Side chains at a nanobody interface with a beta-lactamase hydrolase-like protein

The starting design is a nanobody of 114 residues, modelled against a mostly helical patch of its target, a beta-lactamase hydrolase-like protein from Alphaproteobacteria. Every structure here, and every gain, loss or tie, comes from calculation rather than experiment.

Target sequence: MQDIKHITPDFAVSPQIAPVQLAELKAAGFTTVICNRPDHEDAGQPSFAEIKAAAQASGLEALHIPVTPGQTTKYDVVAFDTAVTTAQGKVLAYCRTGARAQSLFAAIRG

Starting nanobody: QVQLVESGGGLVQAEGSLRLSCLVSGDISDIYVLGWYRQAPGKQREFVARIIYDGTINYADSVRGRFTISKDNSKKTLYLQMGSLQPEDTAVYYCRLLTWRTYWGQGTQVTVSS

Folding the sequences together gives this model.
Amino acid sequence: MQDIKHITPDFAVSPQIAPVQLAELKAAGFTTVICNRPDHEDAGQPSFAEIKAAAQASGLEALHIPVTPGQTTKYDVVAFDTAVTTAQGKVLAYCRTGARAQSLFAAIRG
Amino acid sequence: QVQLVESGGGLVQAEGSLRLSCLVSGDISDIYVLGWYRQAPGKQREFVARIIYDGTINYADSVRGRFTISKDNSKKTLYLQMGSLQPEDTAVYYCRLLTWRTYWGQGTQVTVSS
Repeated sequence: MQDIKHITPDFAVSPQIAPVQLAELKAAGFTTVICNRPDHEDAGQPSFAEIKAAAQASGLEALHIPVTPGQTTKYDVVAFDTAVTTAQGKVLAYCRTGARAQSLFAAIRG
Repeated sequence: QVQLVESGGGLVQAEGSLRLSCLVSGDISDIYVLGWYRQAPGKQREFVARIIYDGTINYADSVRGRFTISKDNSKKTLYLQMGSLQPEDTAVYYCRLLTWRTYWGQGTQVTVSS
């Protein structure tokens, strides 16, 4: 949890998270986790399925909006905007370093 | 070159109605989302309502059933019909356009007196 960057009171970004961290995120007040990372990007990367299972076990919503660096589509932008706009509480979006997630948020909120 | 101009704000008594308009102008090739946000004094800007490119409409829980968003593509105008207004609805209302980036209008003040 040490690398979480709070952009607004309701939105934060981070590098890759581990499944074990989902309980801590719930305790910290997050309701939604967005993964902007395609599966199999790095060796040893937890799959989205693993993150989703851990999120569900902790009472968090998990969404997969994978974006390949440099290849963001309008569908990705709208999906991300929808997820952030309709979230019931605080959102954490992550990718490898947090940069993709932060760029998506900057695009939708200016 | 993109401009969003809101109008229709004003002072209204509780339980009253207002209709906000947002004229969208400029060289816009692809609109992903059109919507309304609002900001009350001392608070963060919050979502009110939106229409996405496929026609899907979403409302914030606090306004569902009281507000109606619509658009007229021929007039390039986004609307917000606000009914059953309460003092808590007092805010500056902003039109929002999402393309590859977000554009905001200058806002129009809505004040609901008790």

Numbering runs sequentially along each chain, without an antibody scheme. In the binder's CDR1, D30 forms a salt bridge with target K74, and Y32 lies against target K74, V77 and V78. In CDR2, Y53 covers target Y75 and V78, while R50 pairs with target D81 and hydrogen-bonds to T82. In CDR3, R96 also pairs with D81 and bonds to the backbone of target I108, close to the like-charged R109. Binder L98 rests on target V77, D81 and I108, and T102 hydrogen-bonds to the backbone of A107 and I108. From the framework, Q44 touches target P9 and F47 touches T85.

Each round makes replacements in the binder and compares the result with the parent sequence, the best design up to that point.

Round 1. As a variant of the parent sequence, D30G+Y32F+L98F is predicted to be an about equally effective binder. Glycine gives up the salt bridge to target K74. F32 keeps all of the tyrosine's contacts, and F98 keeps the leucine's while also reaching target A107. Binder W100 settles against K74 and V77, so added nonpolar contact may offset the lost charge pair. The parent sequence stays.

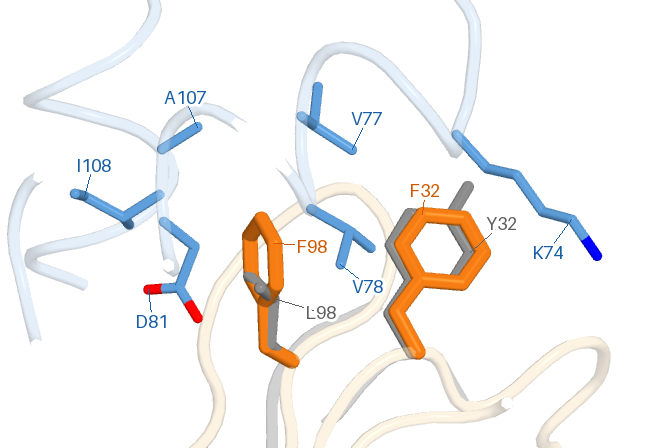
L98F and Y32F near target K74, V77, V78, D81, A107 and I108, with old side chains gray, new ones orange and target residues blue. Each close-up shows one of several predicted models, with close polar atoms joined by dashes; only those that persist from model to model count as bonds in the text.

Round 2. In the modelled complex, D30S+Y32P+L98R binds far less favorably than the parent sequence. No reliable placement emerges, so we can reason only from the old contacts. Serine cannot form the salt bridge to target K74, proline removes an aromatic ring, and arginine brings a charge between target V77 and I108. Burying that charge could be costly even with D81 nearby, but the three effects cannot be separated.

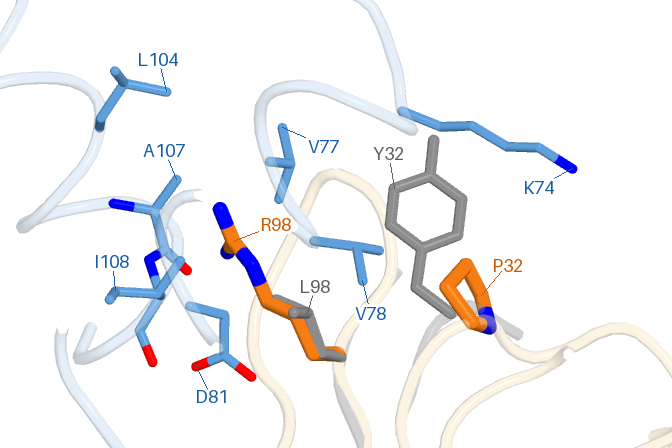
L98R and Y32P laid onto the parent's pose, near target K74, V77, V78, D81 and I108.

Round 3. The predicted change in binding for Y53A+N58H+R96M is a large decrease. The model cannot settle on how the variant docks. Binder N58 has no stable contact to lose, but alanine removes the ring covering target Y75 and V78, and methionine can reproduce neither of R96's bonds, to target D81 and the I108 backbone. Either loss could be responsible.

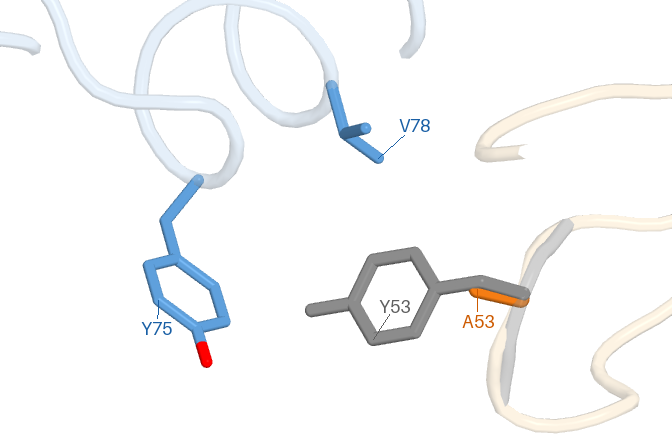
Y53A laid onto the parent's pose, beside target Y75 and V78.

Round 4. With L98M+T102A installed, the binder is expected to be roughly equivalent to the parent sequence, which is kept. Flexible, nonpolar M98 holds the leucine's contacts and adds target V78. A102 loses the threonine's side-chain hydrogen bonds, but keeps the backbone bond to target A107 and leans on I108. The hydroxyl therefore seems dispensable in this setting.

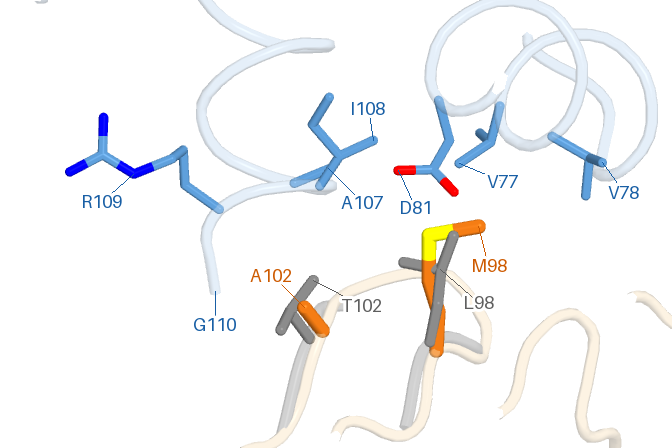
L98M and T102A with target V77, V78, D81 and A107 through G110.

Round 5. V33P+T102L is predicted to be a much weaker binder than the parent sequence. Its position on the target is left uncertain. Binder V33 only grazes target D81, but proline removes a backbone hydrogen-bond donor and could distort the end of CDR1. Leucine, meanwhile, lacks the hydroxyl that T102 offers to the backbone of target A107 and I108.

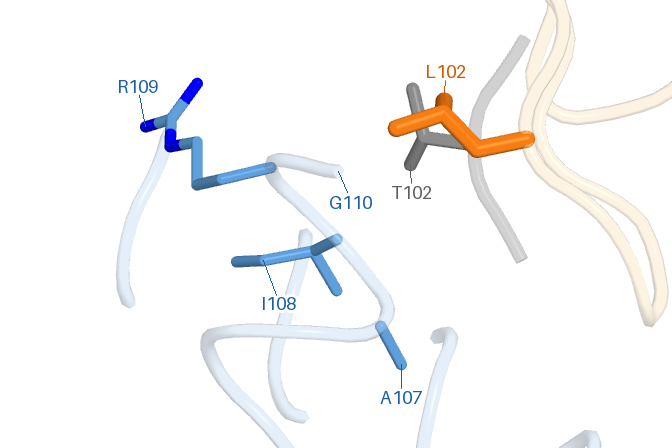
T102L beside target A107, I108, R109 and G110.

Round 6. In the calculated complex, Y32P+Y53H binds about as favorably as the parent sequence. P32 only brushes target K74 and V78, H53 only brushes Y75, and binder D30 loses its salt bridge. New contacts, including binder V33 with target V78 and W100 with K74, may compensate. The parent sequence stays, and Y32P by itself now looks an unlikely explanation for round 2.

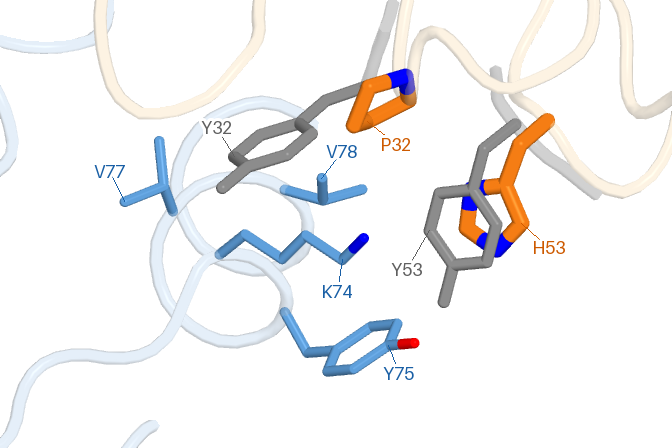
Y32P and Y53H with target K74, Y75, V77 and V78.

Round 7. For T102L alone, the predicted change in binding is essentially none, and it is not adopted. Leucine trades the hydrogen bonds to target A107 and I108 for contact with R109, while binder L98 slips off target V77. Since this exchange is tolerated, the drop in round 5 probably comes from V33P, alone or in combination.

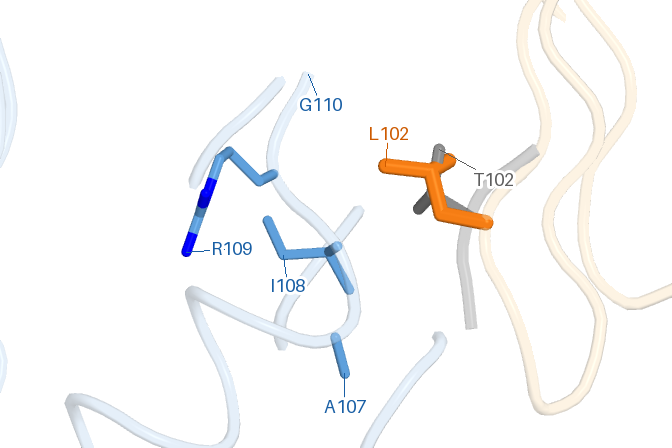
T102L with target residues A107 through G110.

Round 8. With Y32K+R50D+Y53T installed, the binder is predicted to be inferior to the parent sequence. K32 still touches target K74 and V78, but sets one positive charge beside another. D50 gives up the arginine's bonds to target D81 and T82 and faces D81 with a like charge. T53 no longer holds Y75 or V78. Both repulsion and lost packing are plausible causes.

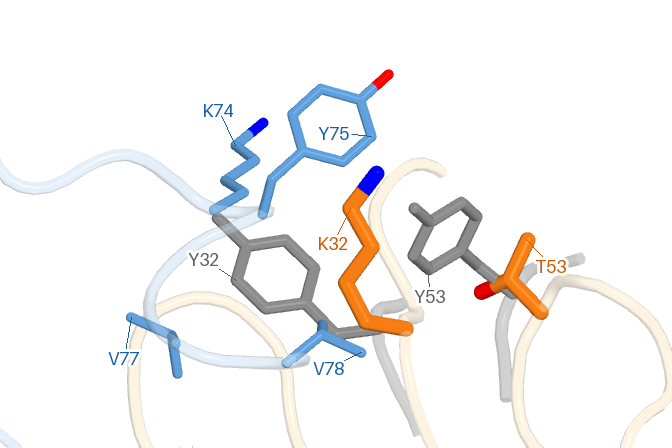
Y32K and Y53T near target K74, Y75, V77 and V78.

Round 9. As a variant of the parent sequence, R50D+Y53M is a stronger binder by prediction. D50 again sits near target D81 with no salt bridge, which hardly explains a gain. M53, however, keeps the contacts with target Y75 and V78 and adds K74, whose long hydrocarbon stem suits a flexible nonpolar partner. Binder N58 also reaches target T86, and W100 reaches V77. Methionine is the likelier contributor, though it is not tested alone. Both replacements enter the parent sequence.

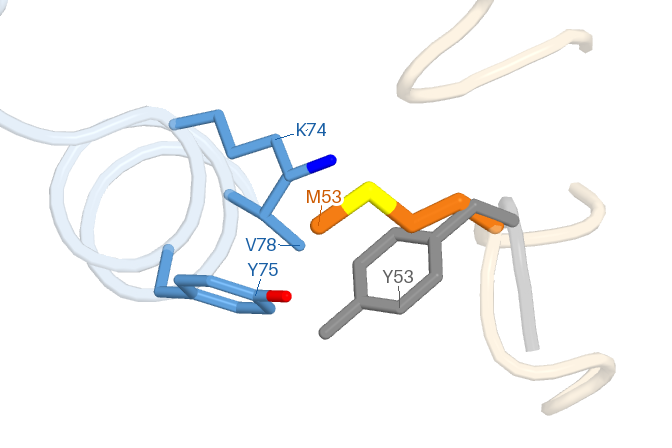
Y53M with target K74, Y75 and V78.

Round 10. In the modelled complex, L98H binds far less favorably than the new parent sequence. No dependable docking is found, and this time a single replacement is responsible. Leucine occupies a largely nonpolar spot against target V77, D81 and I108, where histidine may bury polar nitrogens without suitable partners. That reading fits the tolerated phenylalanine and methionine, as well as the poorly rated arginine variant.

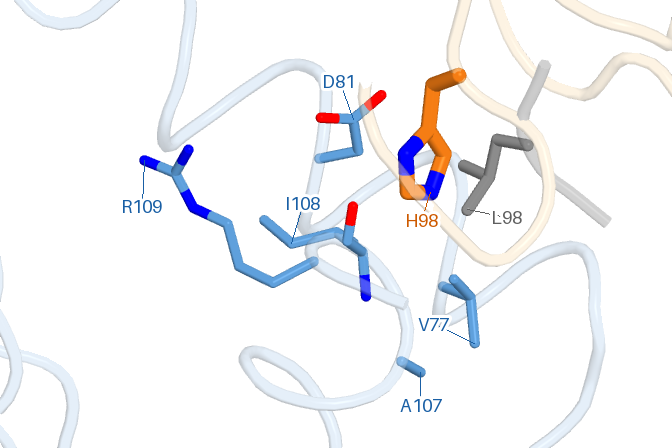
L98H near target V77, D81, A107, I108 and R109.

Round 11. The predicted change in binding for D50R+L98I+T102L is an increase. Restored R50 replaces a repulsion with the salt bridge to target D81 and the hydrogen bond to T82. I98 narrows its contact to target I108, while L102 spreads across A107, I108 and R109 in place of the threonine's hydrogen bonds. Binder Y37 and W104 also close against R109. Any of the three replacements may contribute, and all are carried forward, so the parent sequence is now the start plus Y53M+L98I+T102L.

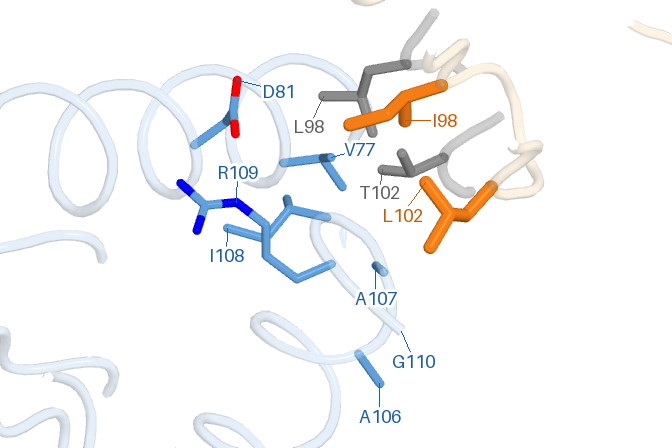
T102L and L98I with target V77, D81 and A106 through G110.

Round 12. With Y32E+L102F installed, the binder is expected to be markedly inferior to the parent sequence. The model offers no trustworthy arrangement. Glutamate might pair with target K74, but it puts a charge where tyrosine lies against V77. The rigid phenylalanine may also fit poorly where leucine meets target A107, I108 and R109. Neither suspicion is tested separately.

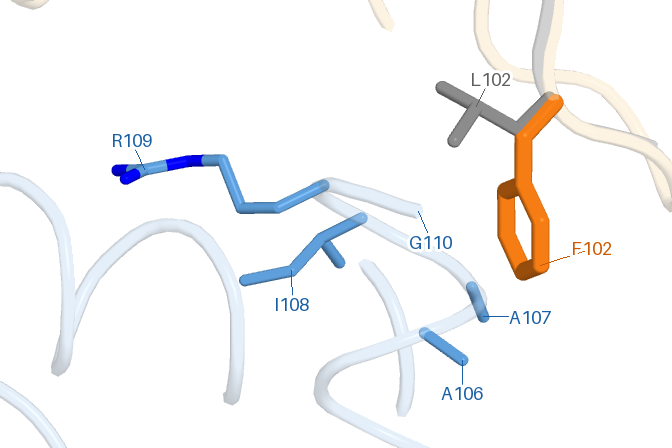
L102F laid onto the parent's pose, beside target A106 through G110.

Round 13. D30W+R50L+M53E is predicted to be a far weaker binder than the parent sequence. Its docking is unresolved. The replacements remove the salt bridges to target K74 and D81 made by binder D30 and R50, and put a carboxylate where methionine covers Y75 and V78. Each bridge has been given up before without a predicted net loss, so the cause may be E53, the bulk of W30 or the accumulated changes.

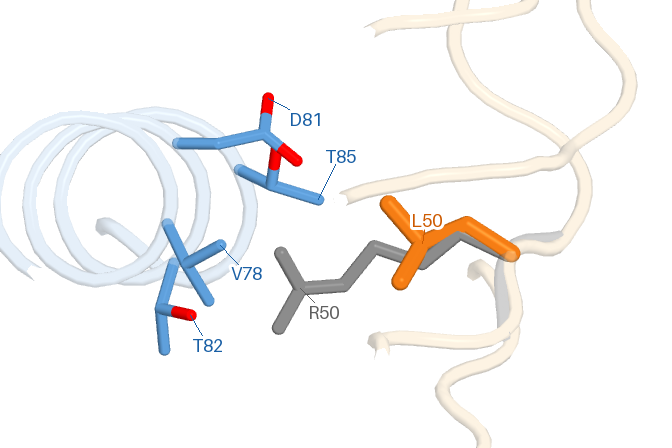
R50L laid near target V78, D81, T82 and T85.

Round 14. In the calculated complex, W100K binds more favorably than the parent sequence. Neither the tryptophan in this parent nor the lysine makes a lasting contact with the target, so the contacts do not explain the gain. Lysine may simply suit an exposed position in CDR3, but that is conjecture. W100K joins the parent sequence.

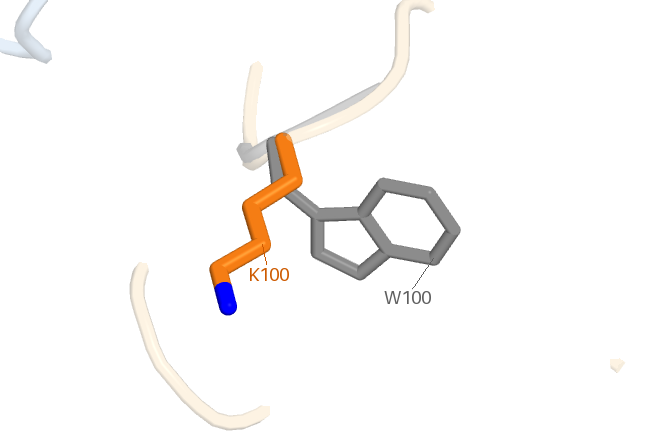
W100K, with no target residue near enough to be drawn.

Round 15. The predicted change in binding for Y32L+I98L+L102T is a decrease. L32 touches target K74, V77 and V78, L98 regains V77 and D81, and T102 recovers its hydrogen bonds to A107 and I108. Against this, binder D30 loses its salt bridge to K74, and framework Y37 loses both its hydrogen bond and its packing with target R109. More contacts at the replaced positions need not make a better interface overall.

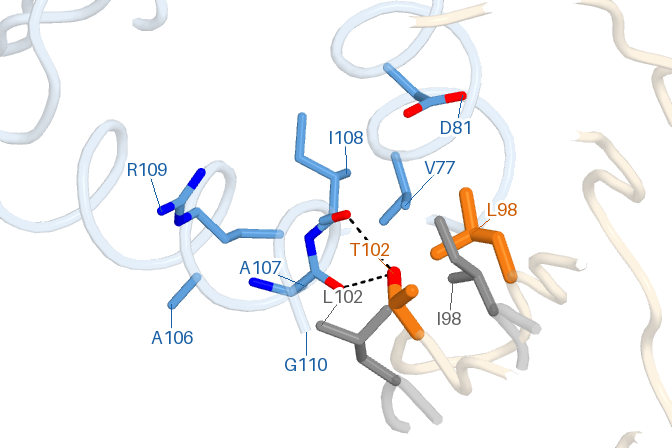
L102T and I98L with target V77, D81 and A106 through G110.

Round 16. With only I98L+L102T installed, the binder is again predicted to be inferior to the parent sequence. L98 and T102 make the same contacts as in round 15, and binder D30 and Y37 suffer the same losses, so Y32L is not needed for the decline. This supports I98 and L102 as a pair, perhaps because they let Y37 meet target R109. It does not divide the credit, and T102L alone made no predicted difference in round 7.

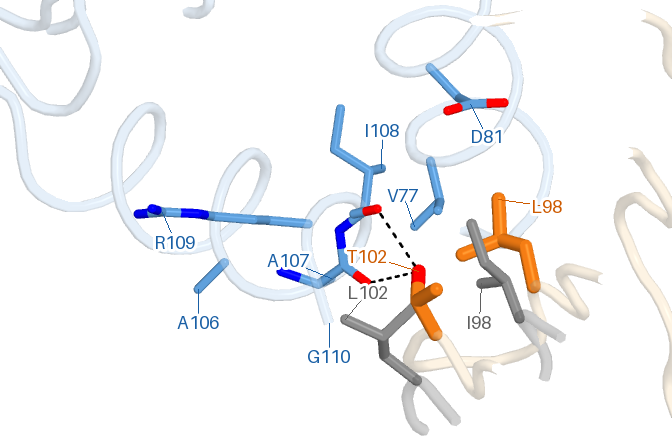
L102T and I98L near target V77, D81, A107, I108 and R109.

Round 17. As a variant of the parent sequence, D30Q+Y32F+R50Q is predicted to bind much more weakly. No convincing complex emerges. Phenylalanine preserved the contacts of binder position 32 in round 1, which turns suspicion toward the glutamines. They can hydrogen-bond, but cannot form salt bridges with target K74 and D81. As in round 13, both bridges go at once, although round 9 warns against calling R50 essential.

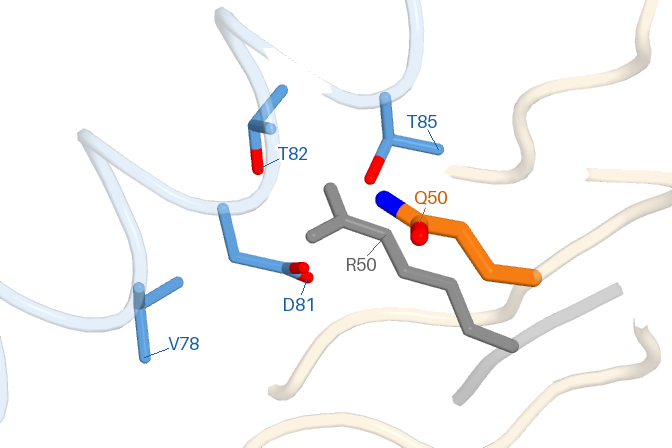
R50Q near target V78, D81, T82 and T85.

Round 18. In the modelled complex, I52R binds far less favorably than the parent sequence. The variant cannot be placed with confidence. Binder I52 sits against target V78, a match of two branched nonpolar side chains. Arginine is longer and charged, and probably cannot be accommodated there, even with target D81 in the neighborhood.

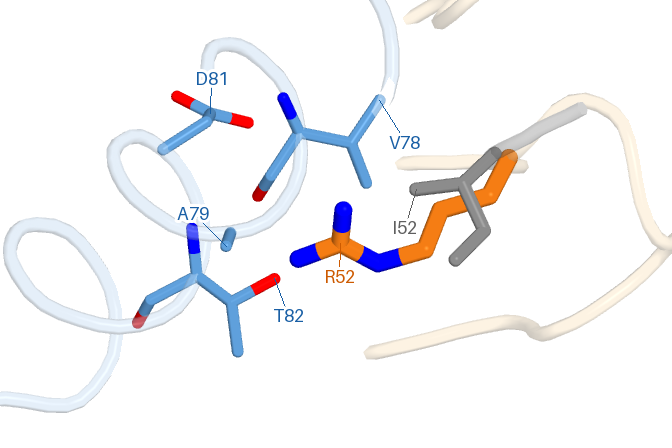
I52R laid onto the parent's pose, near target V78, A79, D81 and T82.

The best design is the one from round 14, which differs from the start by Y53M+L98I+W100K+T102L. It is predicted to bind far better than the starting design, with a confidently modelled interface.

Final nanobody: QVQLVESGGGLVQAEGSLRLSCLVSGDISDIYVLGWYRQAPGKQREFVARIIMDGTINYADSVRGRFTISKDNSKKTLYLQMGSLQPEDTAVYYCRLITKRLYWGQGTQVTVSS

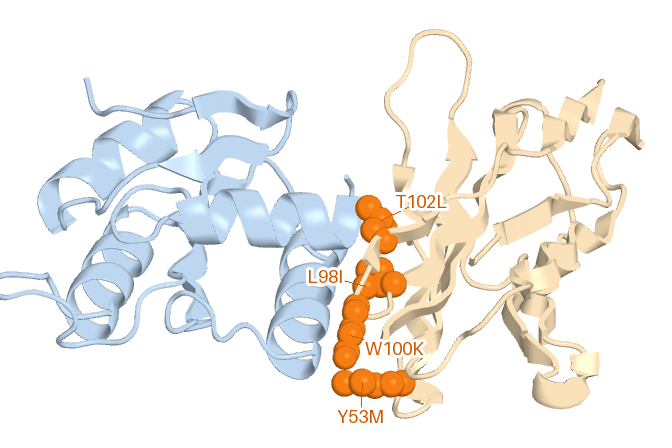
The whole final complex, with the target pale blue, the binder pale orange and side chains that differ from the start as orange spheres.

The predictions favor nonpolar cover over the target's helical surface: I52 on V78, M53 across K74, Y75 and V78, and Y32 against K74 and V77, though position 32 tolerates some variety. Around target A107 to R109, they favor aliphatic I98 and L102 together, with framework Y37 bonding to R109. Framework F47 rests on target T85, and Q44 meets P9 and D10. Complementary charges complete the interface, with binder R50 and R96 facing target D81 and D30 facing K74. Position 100 makes no steady contact, yet lysine is favored there over tryptophan.

The clearest things to avoid, in these predictions, are histidine at binder position 98 and arginine at 52, each tested alone. Evidence from combined replacements also argues against proline at 33, arginine at 98, giving up R96, and removing the D30 and R50 salt bridges together.